# Mutating a minibinder against the toxin RelE

Target, the bacterial addiction module toxin RelE: MLKNLYWIASARKDMKEMPEEVQDVFGYALHLAQCGKKHSDAKVMTGFSGAGVLEVVEDYETDTYRAVYTVKIEDAVYVLHVFKKKSKKGIATPKPDMDKIRERLKQAEEHANSLRGK

Starting binder, a 75-residue minibinder: MSLTTEFLDIALKYGLVSKEEYRRLKSRIKKDRLLQFYRLYRKLQRFIENNDSAVKEDFKKASELLFKIIIELAQ

A model of the two together, with the target as the first chain:
């Protein structure tokens, strides 16, 4: 049985703007998460302490793309942020992207709470 | 019949794979085969959504087969 998949804010639109190869890899990772499995290259993001925030990274041509999603909020997968990292300086997630992830994690938790309150 | 053969038969039925691709995906070549199956599943989904005469039962079967394949092969 597939878990529900929810897209926070512009995440779905941002995914559709990625190269098709990137969309396929990220869609596969999300589908595995919906099946209760973890993509072999998915890594737990530090700084989100037990919240089940995962990141998949895909290098395509000269660019690096990232998809950030959750697997522990209720029985669902929430896609928080999909983005391209243009700079190859450092491996750290840029602060603006980290800020979006933190904000959208709150939105995902609020969405899940609203479903329980029905 | 194996789950992978049943899944690939559906893809072949709708022309989503060539006979060559069918044979390659049927063999035990690489662990990235699940990504290729997911790509075929997505192609089938788009085909069914865009074609009024397409058999929705085949998409449901393909979805069930892919789920079972993932549960069996992904650890």
């Amino acid at each position: 049985m597939l878990k529900n998949l929810y897209w926070i804010a512009s995440a779905r639109k941002d995914m559709k703007e990625m190269p098709e190869e990137v969309q396929d890899v990220f869609g596969y990772a999300l589908h595995l998460a919906q099946c209760g499995k973890k993509h072999s290259d998915a890594k737990v993001m530090t700084g989100f302490s037990g919240a089940g925030v995962l990141e998949v990274v895909e290098d395509y041509e000269t660019d690096t793309y990232r998809a950030v999603y959750t697997v522990k909020i209720e029985d669902a997968v929430y896609v928080l942020h999909v983005f391209k990292k243009k700079s190859k300086k450092g491996i750290a997630t840029p602060k603006p992207d980290m800020d979006k992830i933190r904000e959208r994690l709150k939105q995902a938790e609020e969405h899940a709470n609203s479903l329980r309150g029905k | 019949m194996s789950l992978t053969t049943e899944f690939l038969d559906i893809a072949l039925k709708y022309g989503l794979v060539s006979k060559e691709e069918y044979r390659r995906l049927k063999s035990r070549i690489k662990k990235d085969r699940l990504l290729q199956f997911y790509r075929l599943y997505r192609k089938l989904q788009r085909f069914i959504e865009n074609n009024d005469s397409a058999v929705k039962e085949d998409f449901k079967k393909a979805s069930e087969l892919l789920f079972k394949i993932i549960i069996e092969l992904a650890q």

All structures and binding changes here were computed, with each outcome reflecting how a structure prediction model scored the interface, and nothing was measured.

## L35Q

With L35Q, predicted affinity fell sharply, and the starting design remained the parent. The leucine, on binder helix 3, had rested against the target's V25 and Y28, whereas the mutant could not be placed reliably. A polar amide is probably a poor partner for this nonpolar patch.

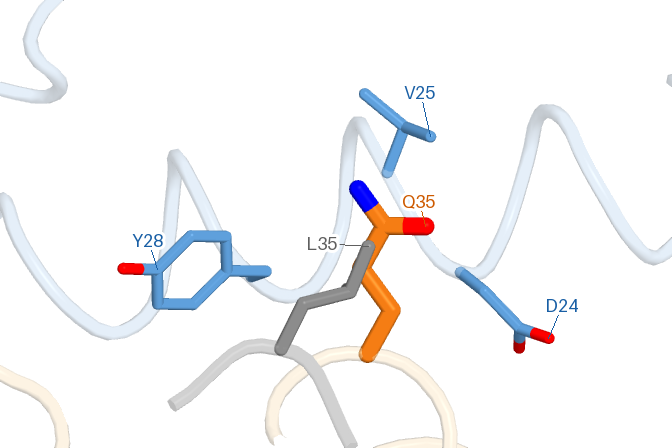
Binder L35Q near target D24, V25 and Y28, with the old side chain gray, the new one orange and target residues blue. The close-ups each come from a single predicted structure, whose polar contacts are dashed; some don't hold up in repeat predictions, and the text doesn't count them.

## R39Y + R46Q + I70M

R39Y + R46Q + I70M was far inferior by the score. In the parent, R39 formed salt bridges with target E21 and D24, R46 grazed target E20, and I70 on helix 4 lay against target L32 and C35. No dependable complex emerged. Removing two positive charges opposite an acidic stretch may have hurt, but the methionine's part could not be separated.

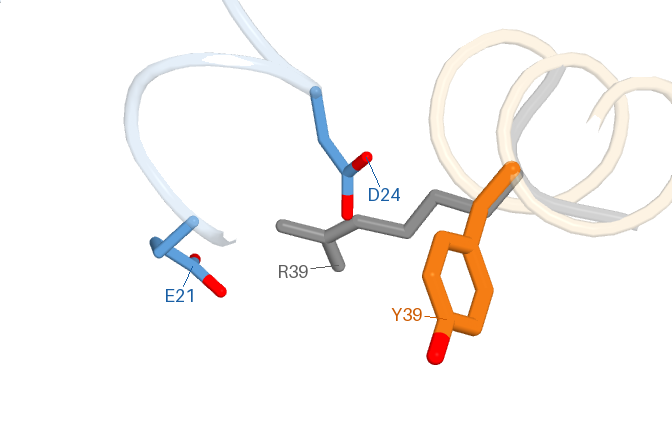
R39Y near target E21 and D24, with the variant overlaid on the parent's pose.

## Y41R + R46K + L66F

The modelled interface deteriorated badly with Y41R + R46K + L66F, and the binding mode became uncertain. Binder Y41 had leaned on target H31, while L66 only brushed that histidine and R46 skimmed target E20. Lysine preserved the charge at 46, so suspicion fell on the altered surroundings of H31, without proof.

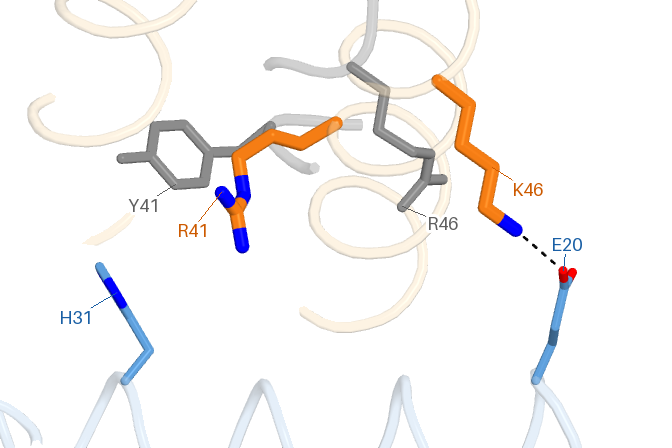
Y41R and R46K with target E20 and H31.

## L34Y + A74D

L34Y + A74D was predicted to bind more weakly. Tyrosine kept the leucine's contact with target Y28. In the binder's terminal loop, A74 had touched target K37 and hydrogen-bonded to it through the backbone; aspartate made a salt bridge instead. Binder I71 gained a backbone hydrogen bond to K37, and L66 took over from Y41 against target H31. The new charge pair did not make up for the other changes, perhaps because exposed salt bridges compete with water.

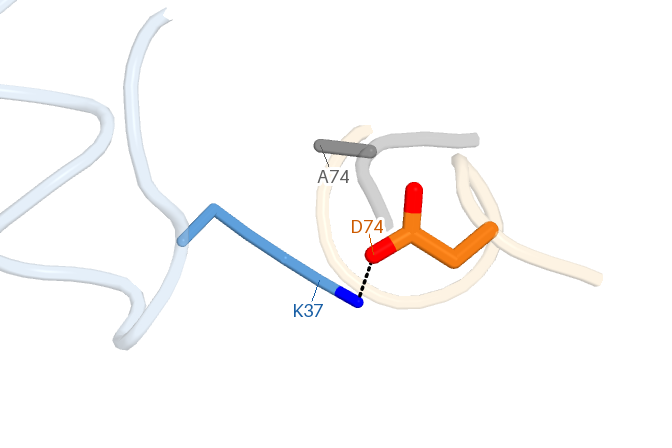
A74D beside target K37, with the old binder overlaid on the new pose.

## S63Q + F67Y

Predicted affinity rose with S63Q + F67Y, and this design became the parent. On helix 4, the longer glutamine reached target L2, where serine had made no lasting contact. Tyrosine retained the phenylalanine's packing against target M1 and C35 and added a hydrogen bond to the M1 backbone. Binder R42 also formed a salt bridge with target D24. Both mutations plausibly helped secure the target's N-terminus, though neither was tested alone.

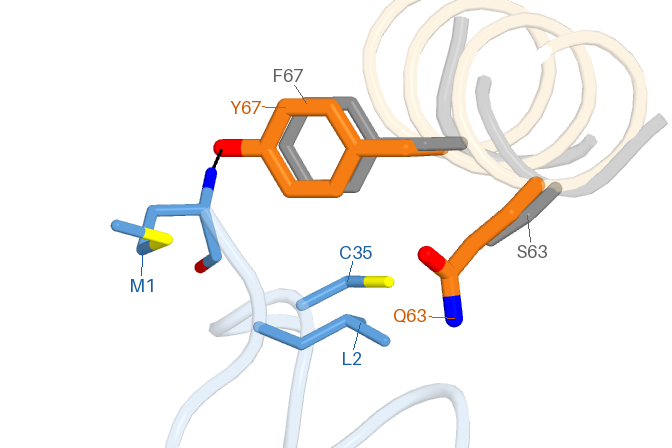
F67Y and S63Q with target M1, L2 and C35.

## R39Y + Q75V

R39Y + Q75V was inferior by the score and was dropped. Tyrosine still lay against target D24 but could not reproduce the arginine's salt bridge. At the binder's last position, valine lost the glutamine's faint contacts with target K37 and K38, while binder Y67 picked up target L2. The missing positive charge seemed the likelier cost.

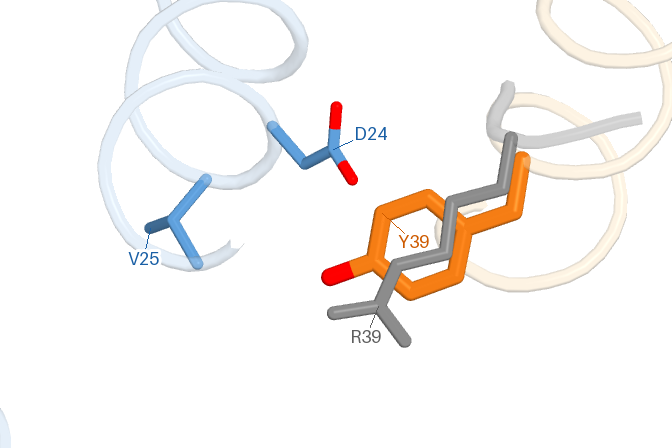
R39Y near target D24 and V25.

## L34A + Y67F

The pair L34A + Y67F was predicted to be severely damaging, leaving no trustworthy pose. Alanine shortened a side chain that had covered target Y28, and phenylalanine removed the hydroxyl available to bond with the target's M1 backbone. Since the starting design had docked with F67, the truncation at 34 may have mattered more.

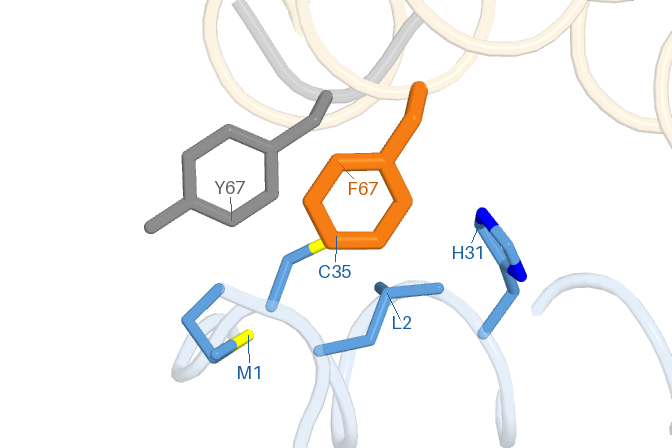
Y67F near target M1, L2, H31 and C35, with the variant overlaid on the parent's pose.

## L34W

L34W alone was predicted to bind much more weakly. Tryptophan still met target Y28, as leucine had, and the only contact lost was between binder A74 and target K37. That hardly explained so large a drop, although the bulky ring may have disturbed how the binder sat.

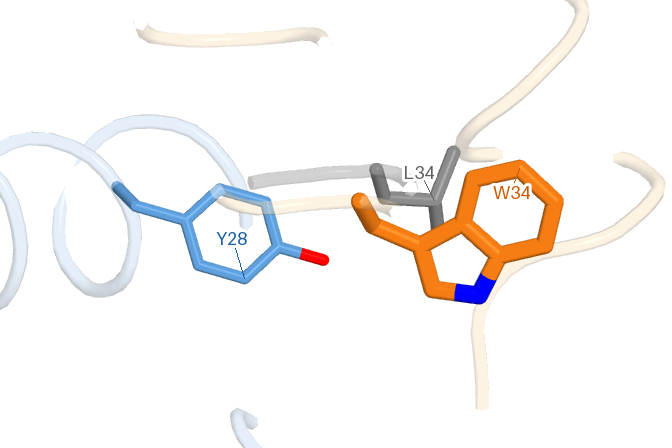
L34W beside target Y28.

## Y38I + R46H + L66N

Predicted affinity fell steeply with Y38I + R46H + L66N, and no convincing complex was obtained. Binder Y38 had spread over target G27, Y28 and H31 and hydrogen-bonded to the G27 backbone. Glycine leaves room for a flat ring to approach a helix closely, and branched isoleucine offers neither that shape nor a hydroxyl. R46 and L66 had only marginal contacts with target E20 and H31, so Y38I was the leading suspect.

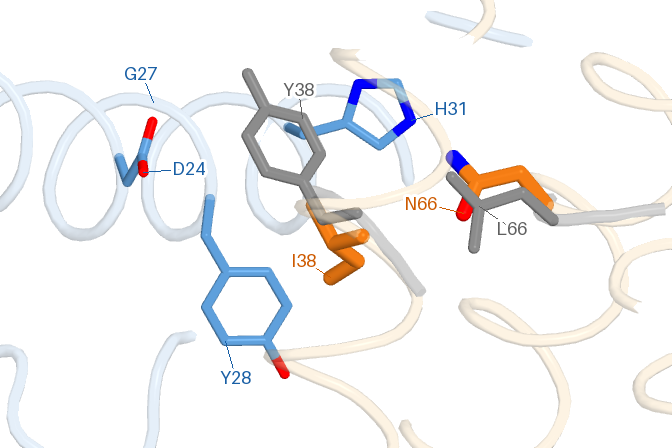
Y38I and L66N near target D24, G27, Y28 and H31, with the variant overlaid on the parent's pose.

## A74M

The modelled interface improved with A74M, which was carried forward. Methionine kept the alanine's contact and backbone hydrogen bond with target K37 and also reached target L32. Its long, flexible side chain probably covered nonpolar surface that a methyl group had left open.

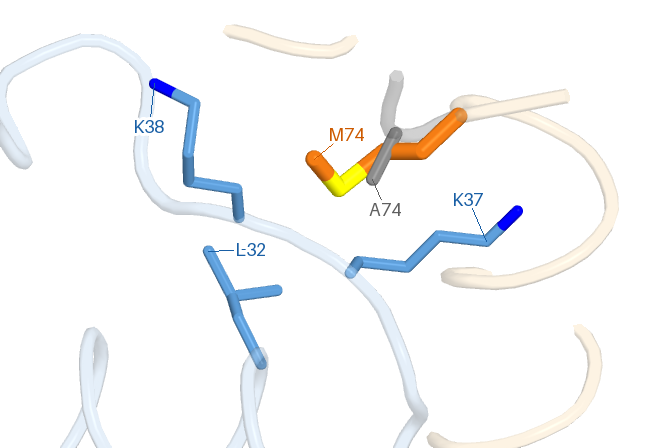
A74M with target L32, K37 and K38.

## I71V

I71V was predicted to be tolerated, with essentially no change, and the parent kept its isoleucine. Both side chains on helix 4 only grazed target C35 and K37, so the extra carbon apparently contributed little.

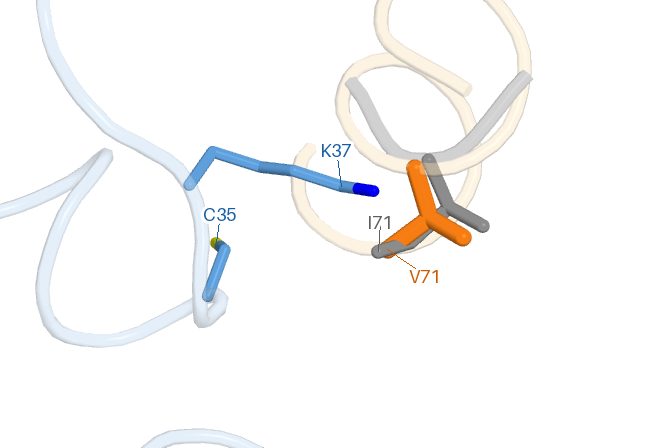
I71V near target C35 and K37.

## L35I + R46H + Y67N

By the score, L35I + R46H + Y67N was greatly inferior. Isoleucine touched target V25 as well as Y28, but histidine lost the salt bridge that R46 made with target E20 in this parent. Asparagine gave up the tyrosine's packing and hydrogen bond with target M1, instead contacting target L2, keeping C35 and bonding to H31. These replacements apparently could not offset losing both a ring and a charge.

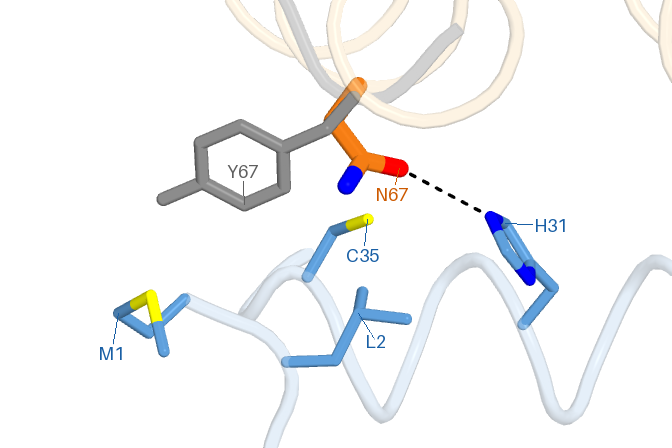
Y67N with target M1, L2, H31 and C35.

## K19Q + R28S + L35F

K19Q + R28S + L35F was predicted to bind more tightly, and all three mutations entered the parent. Binder positions 19, on helix 2, and 28, in a loop, had no persistent target contact before or after. Phenylalanine spanned target D24, V25 and Y28, where the parent's leucine had met only Y28. This broader coverage was the most plausible source of the gain, though indirect effects of the other two could not be excluded.

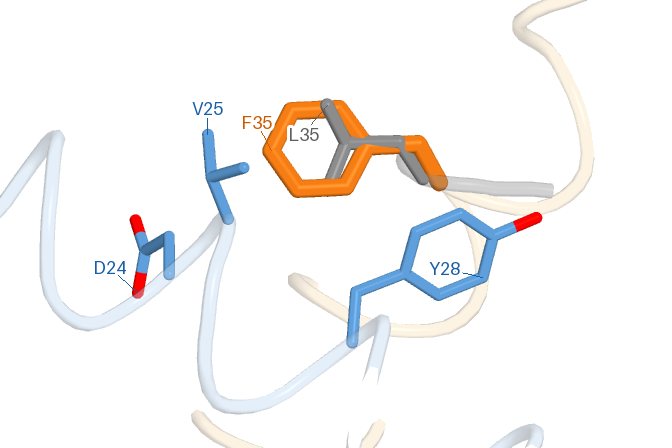
L35F with target D24, V25 and Y28.

## L25Y + D32E + R39K

Predicted affinity held about level with L25Y + D32E + R39K, so the parent was retained. Binder positions 25 and 32 stayed clear of the target. Lysine touched target D24 without forming the arginine's salt bridge. Set beside the R39Y designs, this suggested that a nearby positive charge may matter more than that particular bridge.

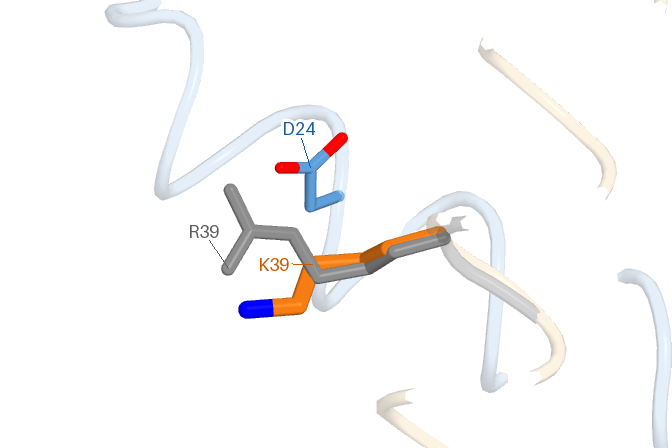
R39K beside target D24.

## T5V + K43R + I71Q

T5V + K43R + I71Q was predicted to be highly damaging, and the binder's position became unreliable. Binder T5 and K43 had no consistent target contacts, and I71 only skirted target C35 and K37. The contacts did not explain this result, although valine's earlier tolerance hinted that 71 may need to stay nonpolar.

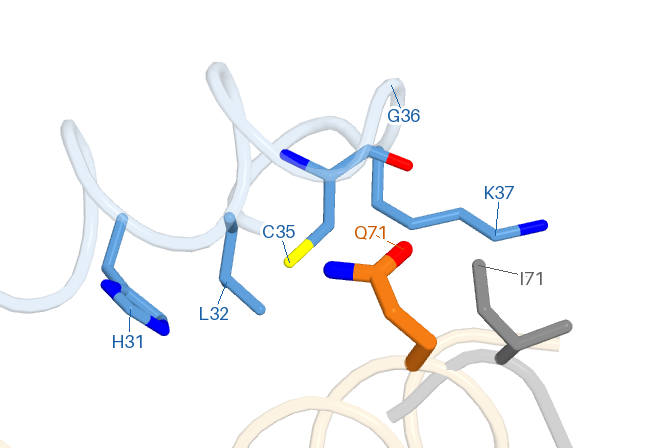
I71Q near target H31, L32, C35, G36 and K37, with the variant overlaid on the parent's pose.

## R46N + Y67L + M74E

With R46N + Y67L + M74E, the modelled interface deteriorated so far that no credible pose remained. The mutations removed the charge paired with target E20, the ring against target M1 and C35, and the methionine against target L32 and K37. Glutamate might pair with the lysine but would suit the leucine poorly. Any of the three could have contributed.

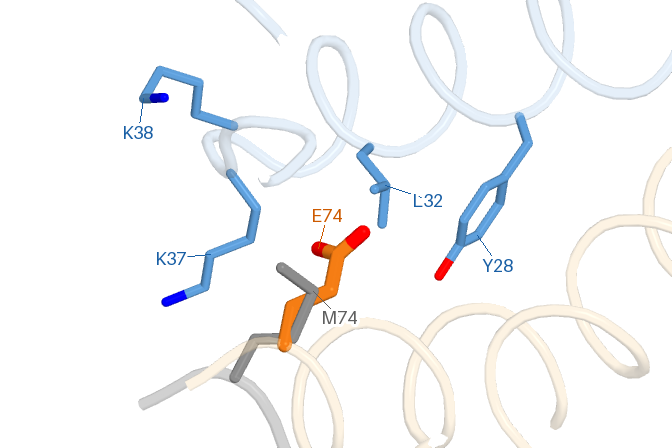
M74E near target Y28, L32, K37 and K38, with the variant overlaid on the parent's pose.

## F35Y + Y41I + Q75E

F35Y + Y41I + Q75E was predicted to bind far more weakly. Tyrosine preserved the phenylalanine's contacts with target D24, V25 and Y28, and position 75 still only brushed target K37. Isoleucine lost Y41's hold on target H31, and binder Q63 left target L2. Those losses may account for the drop, as might an added hydroxyl near nonpolar V25.

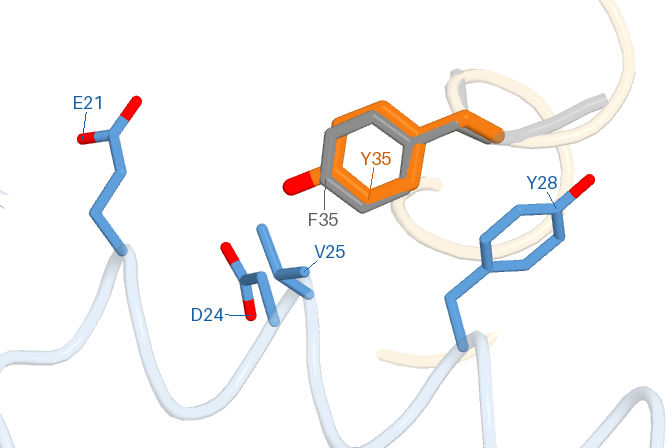
F35Y with target E21, D24, V25 and Y28.

## L34G + F35Y + Y38F

Predicted affinity fell with L34G + F35Y + Y38F, and the parent stood. Glycine, which also tends to destabilize helices, kept only a trace of the leucine's contact with target Y28. Y35 touched the same residues as F35. F38 still covered target G27, Y28 and H31 but lacked the hydrogen bond to G27. Binder L66 replaced Y41 against H31, and Y67 gained target L2. The pose survived here, unlike in the Y38I design, consistent with the ring at 38 mattering more than its hydroxyl.

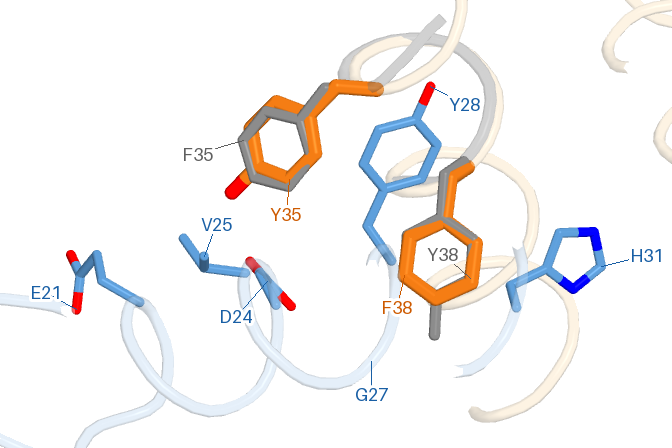
Y38F and F35Y with target E21, D24, V25, G27, Y28 and H31.

## The final design

The best design carried K19Q + R28S + L35F + S63Q + F67Y + A74M. It was far superior to the start by the score, and its interface was predicted with confidence.

Final sequence: MSLTTEFLDIALKYGLVSQEEYRRLKSSIKKDRLFQFYRLYRKLQRFIENNDSAVKEDFKKAQELLYKIIIELMQ

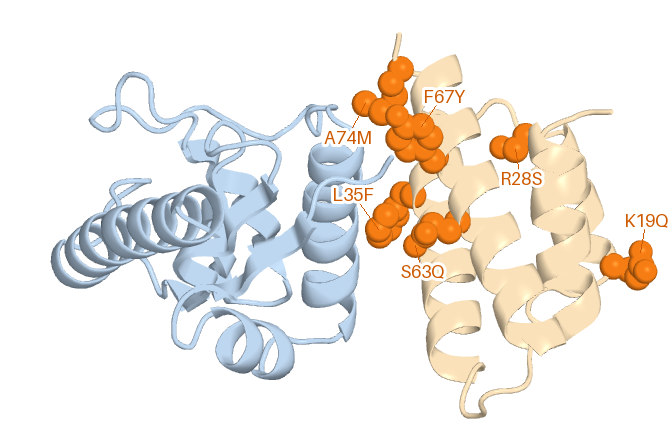
The final complex, with the target pale blue, the binder pale orange and side chains that differ from the start shown as orange spheres.

## What the target wants from a binder

The predictions favored nonpolar and aromatic side chains on binder helix 3: leucine at 34 against target Y28, phenylalanine at 35 across target D24, V25 and Y28, and tyrosines at 38 and 41 around target H31, with Y38 also bonding to the target's G27 backbone. Beside these, they favored arginine or lysine at 39 facing target D24, and arginine at 46 facing target E20.

On helix 4 and the following loop, the preferred set was glutamine at 63 against target L2, tyrosine at 67 against target M1 and C35, isoleucine at 70 against target L32 and C35, and methionine at 74 against target L32 and K37. Position 71 accepted isoleucine or valine.

The clearest things to avoid, each predicted to be damaging alone, were glutamine at 35 and tryptophan at 34. Evidence from combined mutations also argued against shrinking 34, placing tyrosine at 35, losing the rings at 38, 41 or 67, removing the positive charge at 39 or 46, and putting an acid at 74.